Biochemist: The target is the mini-circle protein from Actinomycetes.

Target sequence: MRGPGAELAARSVEPSTLSLLGLVRHLADVERRWFRQVLAGQDAPPRFSSAVNPDGDFDGATPEAAEEAWQVWRDEVAFADQFASEAPDLDVSGHDDWRGEVSLRWVLVHLVEEYARHNGHADLLRERIDGAIGV

Starting binder sequence: SKEQLEEFLRALRTGSGSPAEIARMARDLAMMLLALGLDEEDEGARALYAELARRIKEEAERVSQ

In silico complex, binder last:
């Protein structure tokens, strides 16, 4: 994430689908990293960011990419839900190059943390989230 | 709601409930926190968000120890 002032100004001037798509792409890569790559041990590099373009999740969010962004996010969420449904307990673990051994317990707390810290983009998600959130 | 957070943290610490149920609690809480941030005009919602986010960050650090 670049400095919050520049990002905020862009959202204010252009409360655009692009910022929303960027967040969706980012969260999809977050889900993919922790569940598919780390916990399940799959060869699952990020879908939208890369070493060449670390901000590719946000920078690559174009209107043409909208359906893909939502579908990928749904796919990664479904994988995460399936992984949890098959897990014997919260102590099942995987290996992350930076953090070492991490457990499903930690991943679940971290997932909540990741979604919460991106609340600056939440205005753009409101239309999609209101329909999906159970009270 | 604070009840959702407390239920999640209790289940996480004690392991009560299946991993699937606890993962569902986490996802519901994540969506609630994201939704709270949507209402920047509601000072009560922002205060609740800040408290819950702080507590989640503390728990993430505790579990990572």
């Amino acid at each position: 994430m670049r400095g919050p002032g520049a990002e905020l100004a862009a959202r204010s001037v252009e409360p655009s689908t692009l910022s929303l798509l960027g967040l969706v792409r980012h969260l999809a890569d977050v889900e993919r990293r922790w569940f598919r790559q780390v916990l399940a041990g799959q060869d699952a590099p990020p879908r939208f960011s890369s070493a060449v373009n670390p901000d590719g999740d946000f920078d690559g969010a174009t209107p043409e990419a909208a359906e893909e962004a939502w579908q990928v996010w749904r796919d990664e969420v479904a994988f995460a839900d399936q992984f949890a449904s098959e897990a014997p307990d919260l102590d099942v673990s995987g290996h992350d190059d930076w953090r070492g051994e991490v457990s499903l317990r930690w991943v679940l707390v971290h997932l909540v943390e990741e979604y919460a810290r991106h609340n600056g983009h939440a205005d753009l998600l409101r239309e999609r989230i209101d329909g999906a959130i159970g009270v | 709601s604070k009840e959702q957070l407390e239920e999640f943290l209790r289940a996480l610490r004690t392991g009560s409930g299946s991993p699937a149920e606890i993962a569902r609690m986490a996802r519901d809480l994540a969506m609630m926190l994201l939704a709270l941030g949507l209402d920047e005009e509601d000072e009560g919602a922002r205060a609740l968000y800040a408290e819950l986010a702080r507590r989640i960050k503390e728990e993430a650090e505790r579990v990572s120890q």

Structural biologist: All structures here are computer models, and the effects on binding are predicted from them rather than measured.

Biochemist: The first step changes the binder's glycine 37 to aspartate, in helix 2. What happens?

Structural biologist: Predicted affinity is essentially unchanged. Glycine only grazes the target's Asn119 and Ala122. Aspartate rests against Asn119 and hydrogen-bonds to the target backbone at Gly120, but with no evident benefit, so glycine stays.

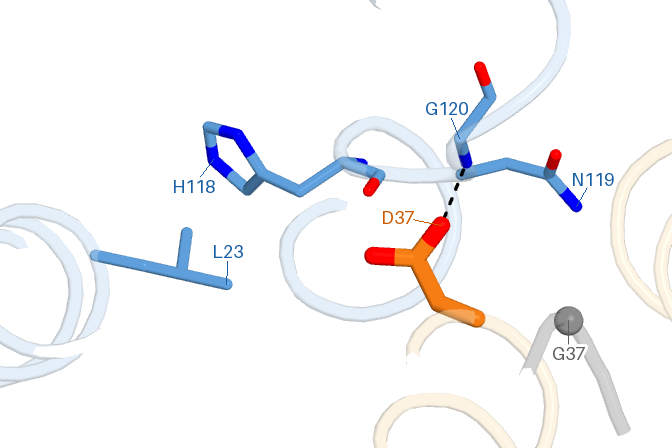
Glycine 37 to aspartate near target Asn119 and Gly120, with the old side chain gray, the new one orange and target residues blue. Throughout, dashed lines are the polar contacts of just the one model drawn; the text goes by what most predictions agree on, which may be fewer bonds.

Biochemist: What about alanine 60 to glutamate, in helix 3?

Structural biologist: Predicted affinity increases, making this the running best. Alanine touches just the target's Val109. Glutamate also reaches its His110 and Glu113, hydrogen-bonding to the histidine. The longer reach and polar tip probably account for the gain.

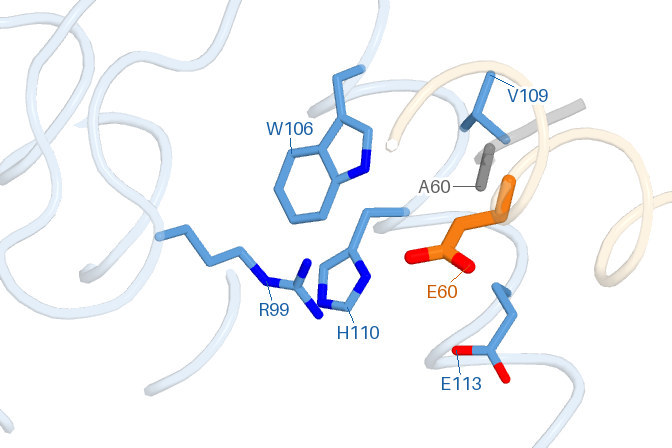
Alanine 60 to glutamate, with target Val109, His110 and Glu113.

Biochemist: Next come leucine 33 to histidine in helix 2 and isoleucine 56 to tyrosine in helix 3, together.

Structural biologist: Predicted affinity decreases, and both are dropped. Histidine keeps leucine's contacts with target Ala116 and Asn119, adding Tyr115 and a hydrogen bond to His121. However, the binder shifts: position 56 leaves target Val112 and Glu113 for Trp73, and binder Tyr49 loses its hydrogen bond to Ala116. The rearrangement may cost more than it gains, though neither edit can be blamed individually.

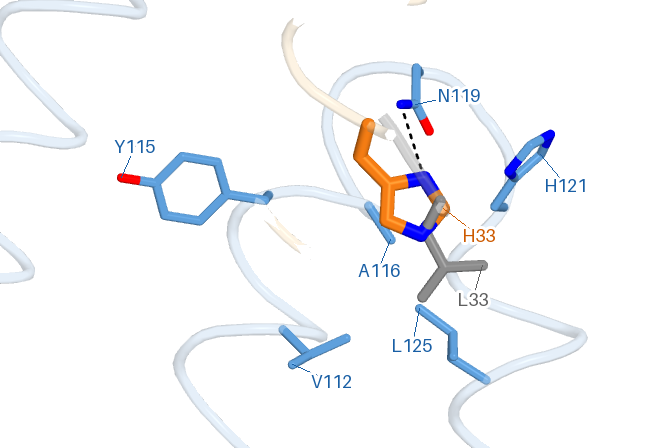
Leucine 33 to histidine, with target Tyr115, Ala116, Asn119 and His121.

Biochemist: And leucine 12 to tryptophan, in helix 1?

Structural biologist: That decreases predicted affinity, so leucine remains. Both residues lie against target Arg105 and Val109, and tryptophan adds a hydrogen bond to the Arg105 backbone. Meanwhile, binder Glu59 loses touch with Val109. The large ring may be awkward to accommodate, but the contacts don't settle it.

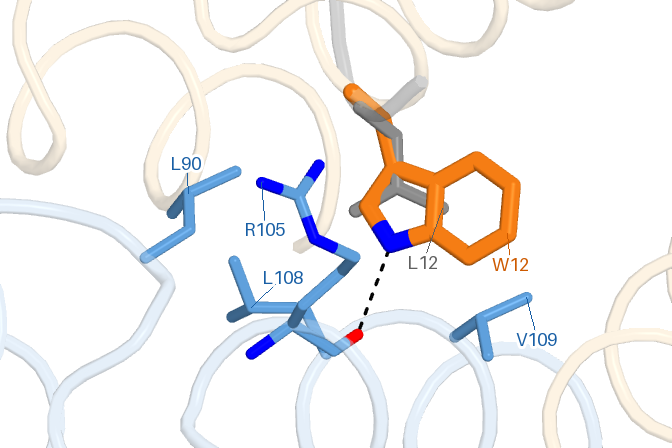
Leucine 12 to tryptophan, beside target Arg105 and Val109.

Biochemist: What does glutamate 60 to glutamine do?

Structural biologist: Predicted affinity holds steady, and glutamate is retained. Glutamine is similar in length but neutral, and still hydrogen-bonds to target His110 while touching Val109 and Glu113. This suggests that reach and hydrogen bonding matter more here than charge.

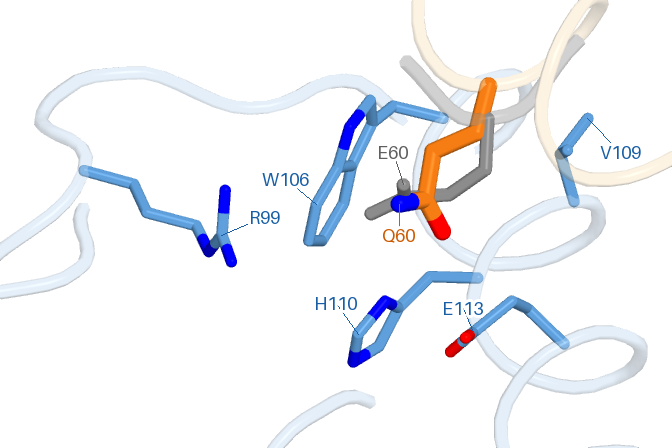
Glutamate 60 to glutamine, with target Val109, His110 and Glu113.

Biochemist: The next step pairs leucine 33 to aspartate with tyrosine 49 to phenylalanine, in helix 3.

Structural biologist: Predicted affinity decreases sharply, and the pair is discarded. No reliable bound arrangement emerges, so only the old contacts offer clues. Aspartate puts a charge where leucine meets target Ala116, and phenylalanine lacks the hydroxyl that bonds to that residue's backbone. Either or both could be responsible.

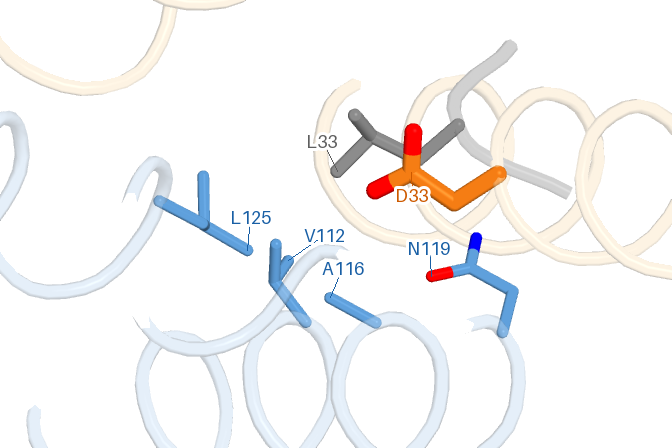
Leucine 33 to aspartate, with target Val112, Ala116 and Asn119.

Biochemist: How does leucine 12 to isoleucine fare?

Structural biologist: It increases predicted affinity and joins Glu60 in the running best. Isoleucine preserves the backbone hydrogen bond to target Arg105 and the packing against Arg105 and Val109, and in this model also reaches Leu108. Branching closer to the backbone may fit this largely nonpolar patch better than either leucine's shape or tryptophan's bulk.

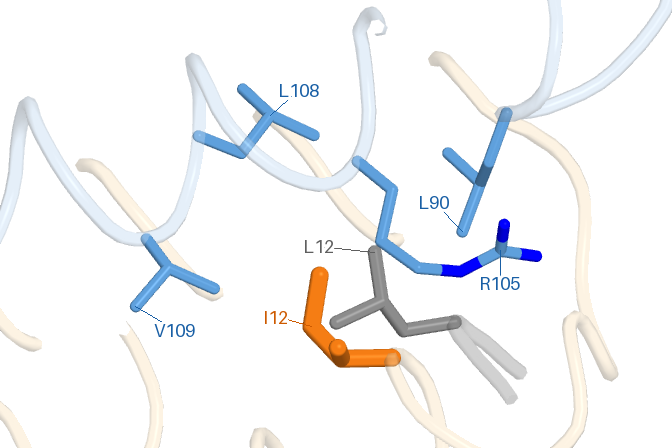
Leucine 12 to isoleucine, with target Arg105, Leu108 and Val109.

Biochemist: Now leucine 38 to glutamate in helix 2, with glutamate 41 to glutamine in the following loop?

Structural biologist: Predicted affinity increases, and both edits enter the running best. Position 38 gives up packing against target Ala122 and only skims Asp123 and Arg126. Position 41 has no lasting target contact before or after. Elsewhere, binder Pro19 gains target Leu90, and binder Leu34 forms a backbone hydrogen bond to target Asn119. The benefit may be indirect, and can't be assigned to one edit.

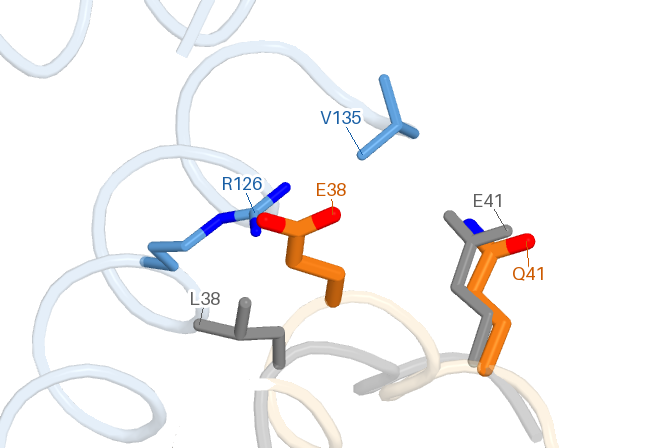
Leucine 38 to glutamate and glutamate 41 to glutamine, with target Arg126 and Val135 and the old binder overlaid on the new pose.

Biochemist: What follows from alanine 20 to glycine, in helix 2?

Structural biologist: There is no real change in predicted affinity, so alanine stays. Its contact with target Ser85 gives way to a backbone-to-backbone hydrogen bond with target Ala84, plausibly an even trade.

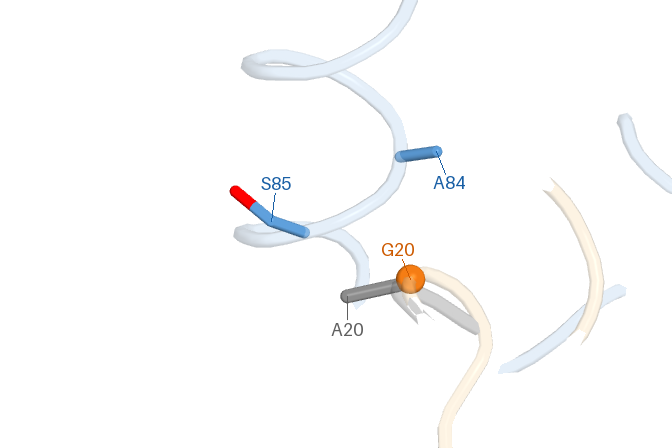
Alanine 20 to glycine, beside target Ala84 and Ser85.

Biochemist: And valine 63 to alanine, in helix 3?

Structural biologist: Predicted affinity decreases greatly, and valine is kept. Valine nestles against target Arg105 and Trp106, whereas alanine hardly reaches Trp106 and Val109. Binder Leu34 and Lys57 also lose interactions. Valine's two extra carbons seem to provide important packing.

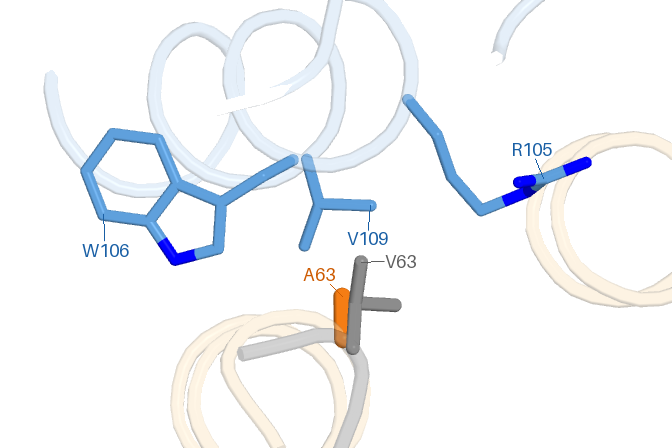
Valine 63 to alanine, with target Arg105, Trp106 and Val109.

Biochemist: What about alanine 11 to isoleucine, in helix 1?

Structural biologist: The edit decreases predicted affinity and is dropped. Alanine brushes target Leu90, while isoleucine finds no consistent partner. Binder Ile12 and Ile56 actually gain contacts, so the interface offers no clear explanation.

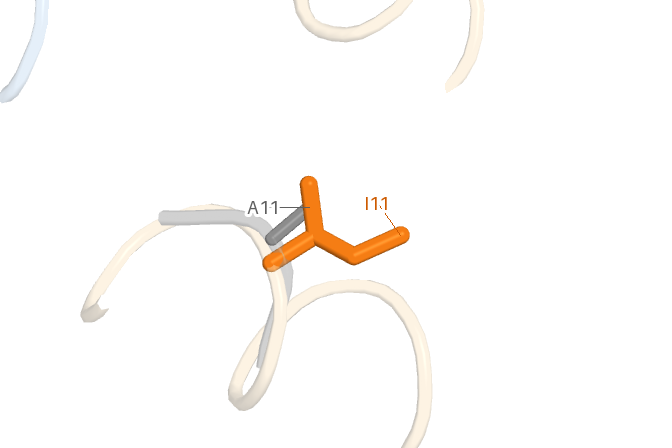
Alanine 11 to isoleucine, with no target residue near enough to show.

Biochemist: Next is alanine 23 to tyrosine in helix 2, plus serine 64 to alanine in helix 3.

Structural biologist: Predicted affinity stays about level, and neither is adopted. Tyrosine keeps alanine's contact with target Leu108 and adds Phe35, Ala80 and Asp81, but binder Arg27 loses its salt bridge to Asp81. These effects may cancel. Position 64 scarcely meets target Trp106 either way.

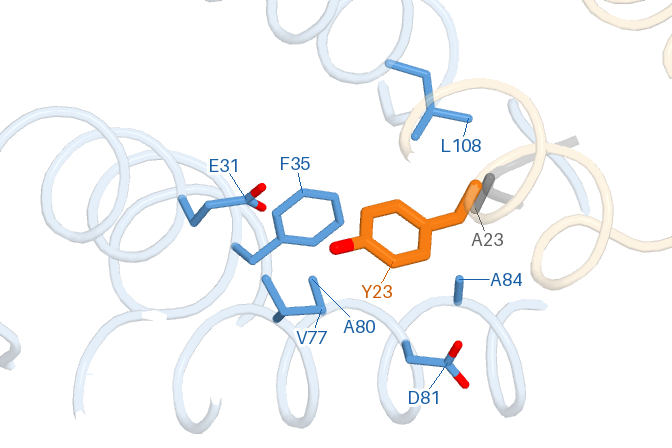
Alanine 23 to tyrosine, with target Phe35, Ala80, Asp81 and Leu108.

Biochemist: What happens with phenylalanine 8 to alanine, in helix 1?

Structural biologist: There is a large decrease in predicted affinity, so phenylalanine stays. Its ring spans target Leu108, Val109 and Val112, while alanine makes no stable contact. Binder Leu33 and Leu34 also lose their backbone hydrogen bonds to target Asn119. The ring looks like a hydrophobic anchor that helps seat the binder.

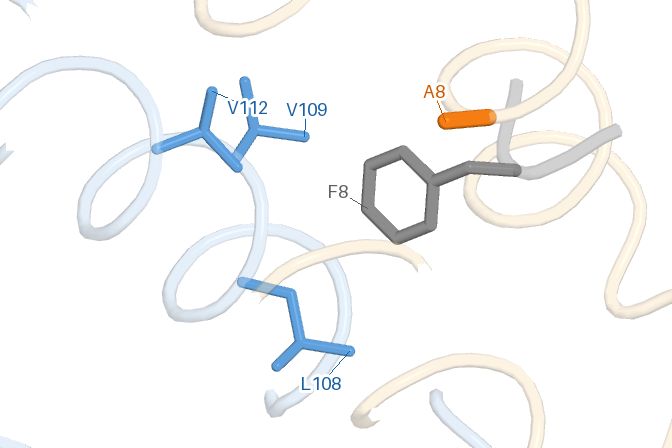
Phenylalanine 8 to alanine, with target Leu108, Val109 and Val112.

Biochemist: And alanine 23 to tyrosine by itself?

Structural biologist: Predicted affinity is much the same, and alanine remains. Tyrosine again packs more widely, now also touching target Leu111 and hydrogen-bonding to target Glu31. But binder Arg27 loses the Asp81 salt bridge again, and binder Ala26 parts from target Leu108. The ring apparently fits at its neighbours' expense.

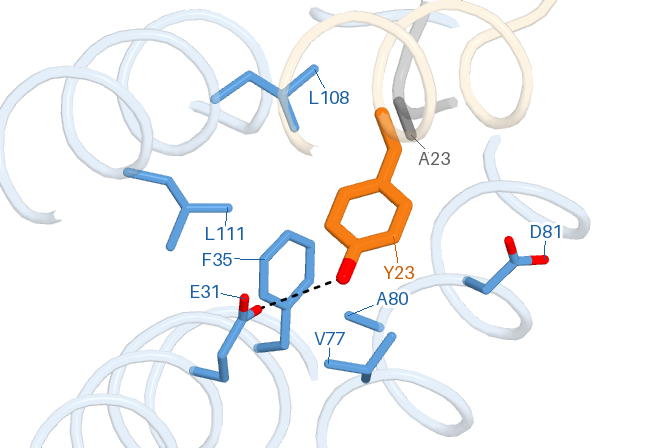
Alanine 23 to tyrosine, with target Glu31, Phe35, Asp81 and Leu111.

Biochemist: Then serine 64 to alanine by itself?

Structural biologist: This step leaves predicted affinity about where it is, and serine is retained. Both residues make only glancing contact with target Trp106, so the hydroxyl probably contributes little.

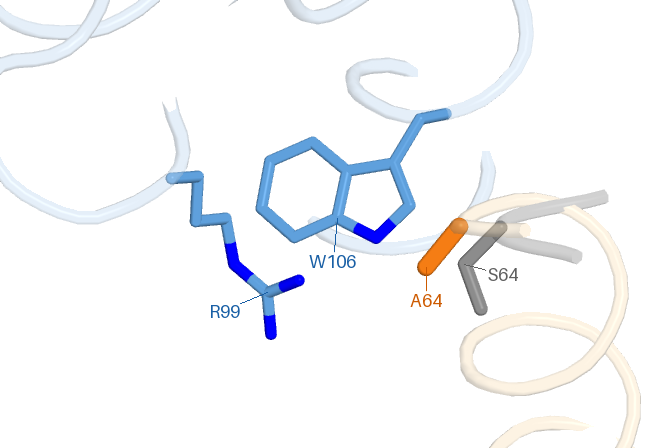
Serine 64 to alanine, with target Arg99 and Trp106.

Biochemist: Suppose alanine 23 to tyrosine comes with valine 63 to alanine.

Structural biologist: Predicted affinity decreases steeply, and neither edit is kept. Tyrosine still bonds to target Glu31, but position 63 loses target Arg105 and Trp106, and the binder shifts. Given how each edit behaves alone, losing valine is the likely main cause.

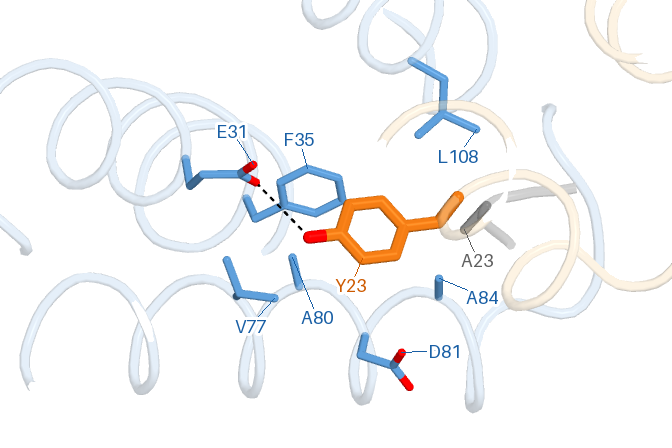
Alanine 23 to tyrosine, with target Glu31, Phe35, Ala80 and Asp81.

Biochemist: How about the binder's methionine 31 to leucine, in helix 2?

Structural biologist: Predicted affinity hardly moves, so methionine stays. Leucine keeps the contact with target Tyr115 and exchanges target Trp73 for Ile129. Either hydrophobic side chain seems adequate.

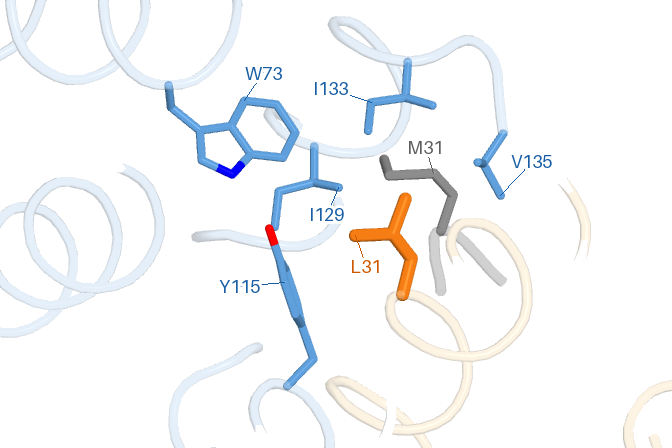
Methionine 31 to leucine, with target Trp73, Tyr115 and Ile129.

Biochemist: And alanine 30 to glycine in helix 2, combined with valine 63 to alanine?

Structural biologist: Together they greatly decrease predicted affinity and are discarded. Position 30 loosens against target Tyr115, position 63 disengages, and the binder moves, losing hydrogen bonds to target Ala116 and Asn119. Glycine can destabilize a helix, but its share is unclear because the valine edit alone is already very costly.

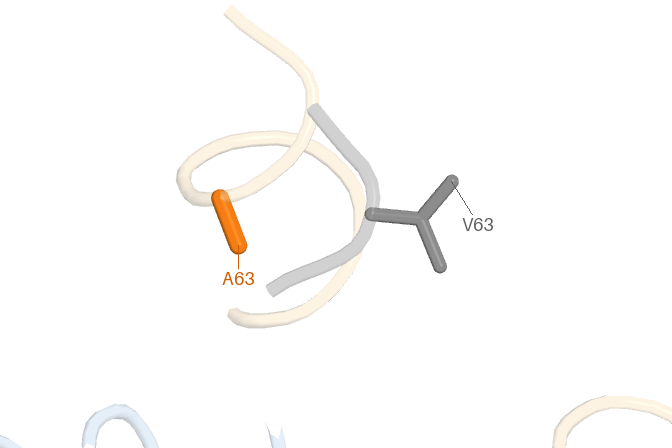
Valine 63 to alanine, with the old binder overlaid on the new pose and no target residue near enough to show.

Biochemist: What does alanine 23 to aspartate do?

Structural biologist: Predicted affinity decreases sharply, and alanine is kept. The binder can't be placed with confidence, so any explanation is tentative. Alanine and tyrosine both offer nonpolar surface to target Leu108. Aspartate would bring a negative charge there, probably near the target's acidic Glu31 and Asp81.

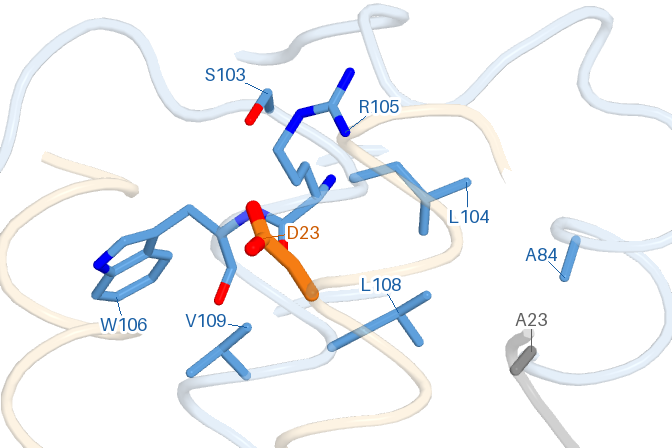
Alanine 23 to aspartate, overlaid on the earlier design's pose, with target Ala84, Leu104, Arg105 and Leu108.

Biochemist: Which design comes out best overall?

Structural biologist: The one carrying leucine 12 to isoleucine, leucine 38 to glutamate, glutamate 41 to glutamine and alanine 60 to glutamate. Its predicted affinity is far higher than the starting binder's, and its interface is modelled with confidence.

Final binder sequence: SKEQLEEFLRAIRTGSGSPAEIARMARDLAMMLLALGEDEQDEGARALYAELARRIKEEEERVSQ

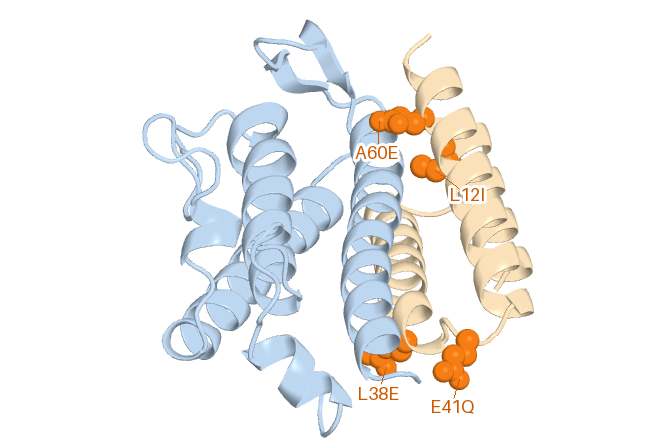
The final complex, with the target pale blue, the binder pale orange and side chains that differ from the start as orange spheres.

Biochemist: So what does this target want from a binder?

Structural biologist: The predictions favor hydrophobic packing along the target helix bearing Arg105, Trp106, Leu108, Val109 and Val112. On the binder, that means an aromatic ring at Phe8 and compact, branched side chains at Ile12 and Val63. Position 60 does well with a long polar residue, glutamate or glutamine, that hydrogen-bonds to target His110. Binder Glu38 and Gln41 are favored as a pair, despite little direct contact.

The best model also keeps binder Leu33, Leu34 and Tyr49 around target Ala116 and Asn119, binder Ile56 against target Val112, and binder Arg27 bridging target Glu31 and Asp81, although no step isolates their contributions.

The predictions argue against shrinking binder positions 8 or 63 to alanine, or placing aspartate at 23, tryptophan at 12 or isoleucine at 11. Both paired edits that make position 33 polar are also disfavored. Extra contacts alone, as tyrosine at 23 shows, need not increase predicted affinity, so each should be weighed against the interactions it displaces.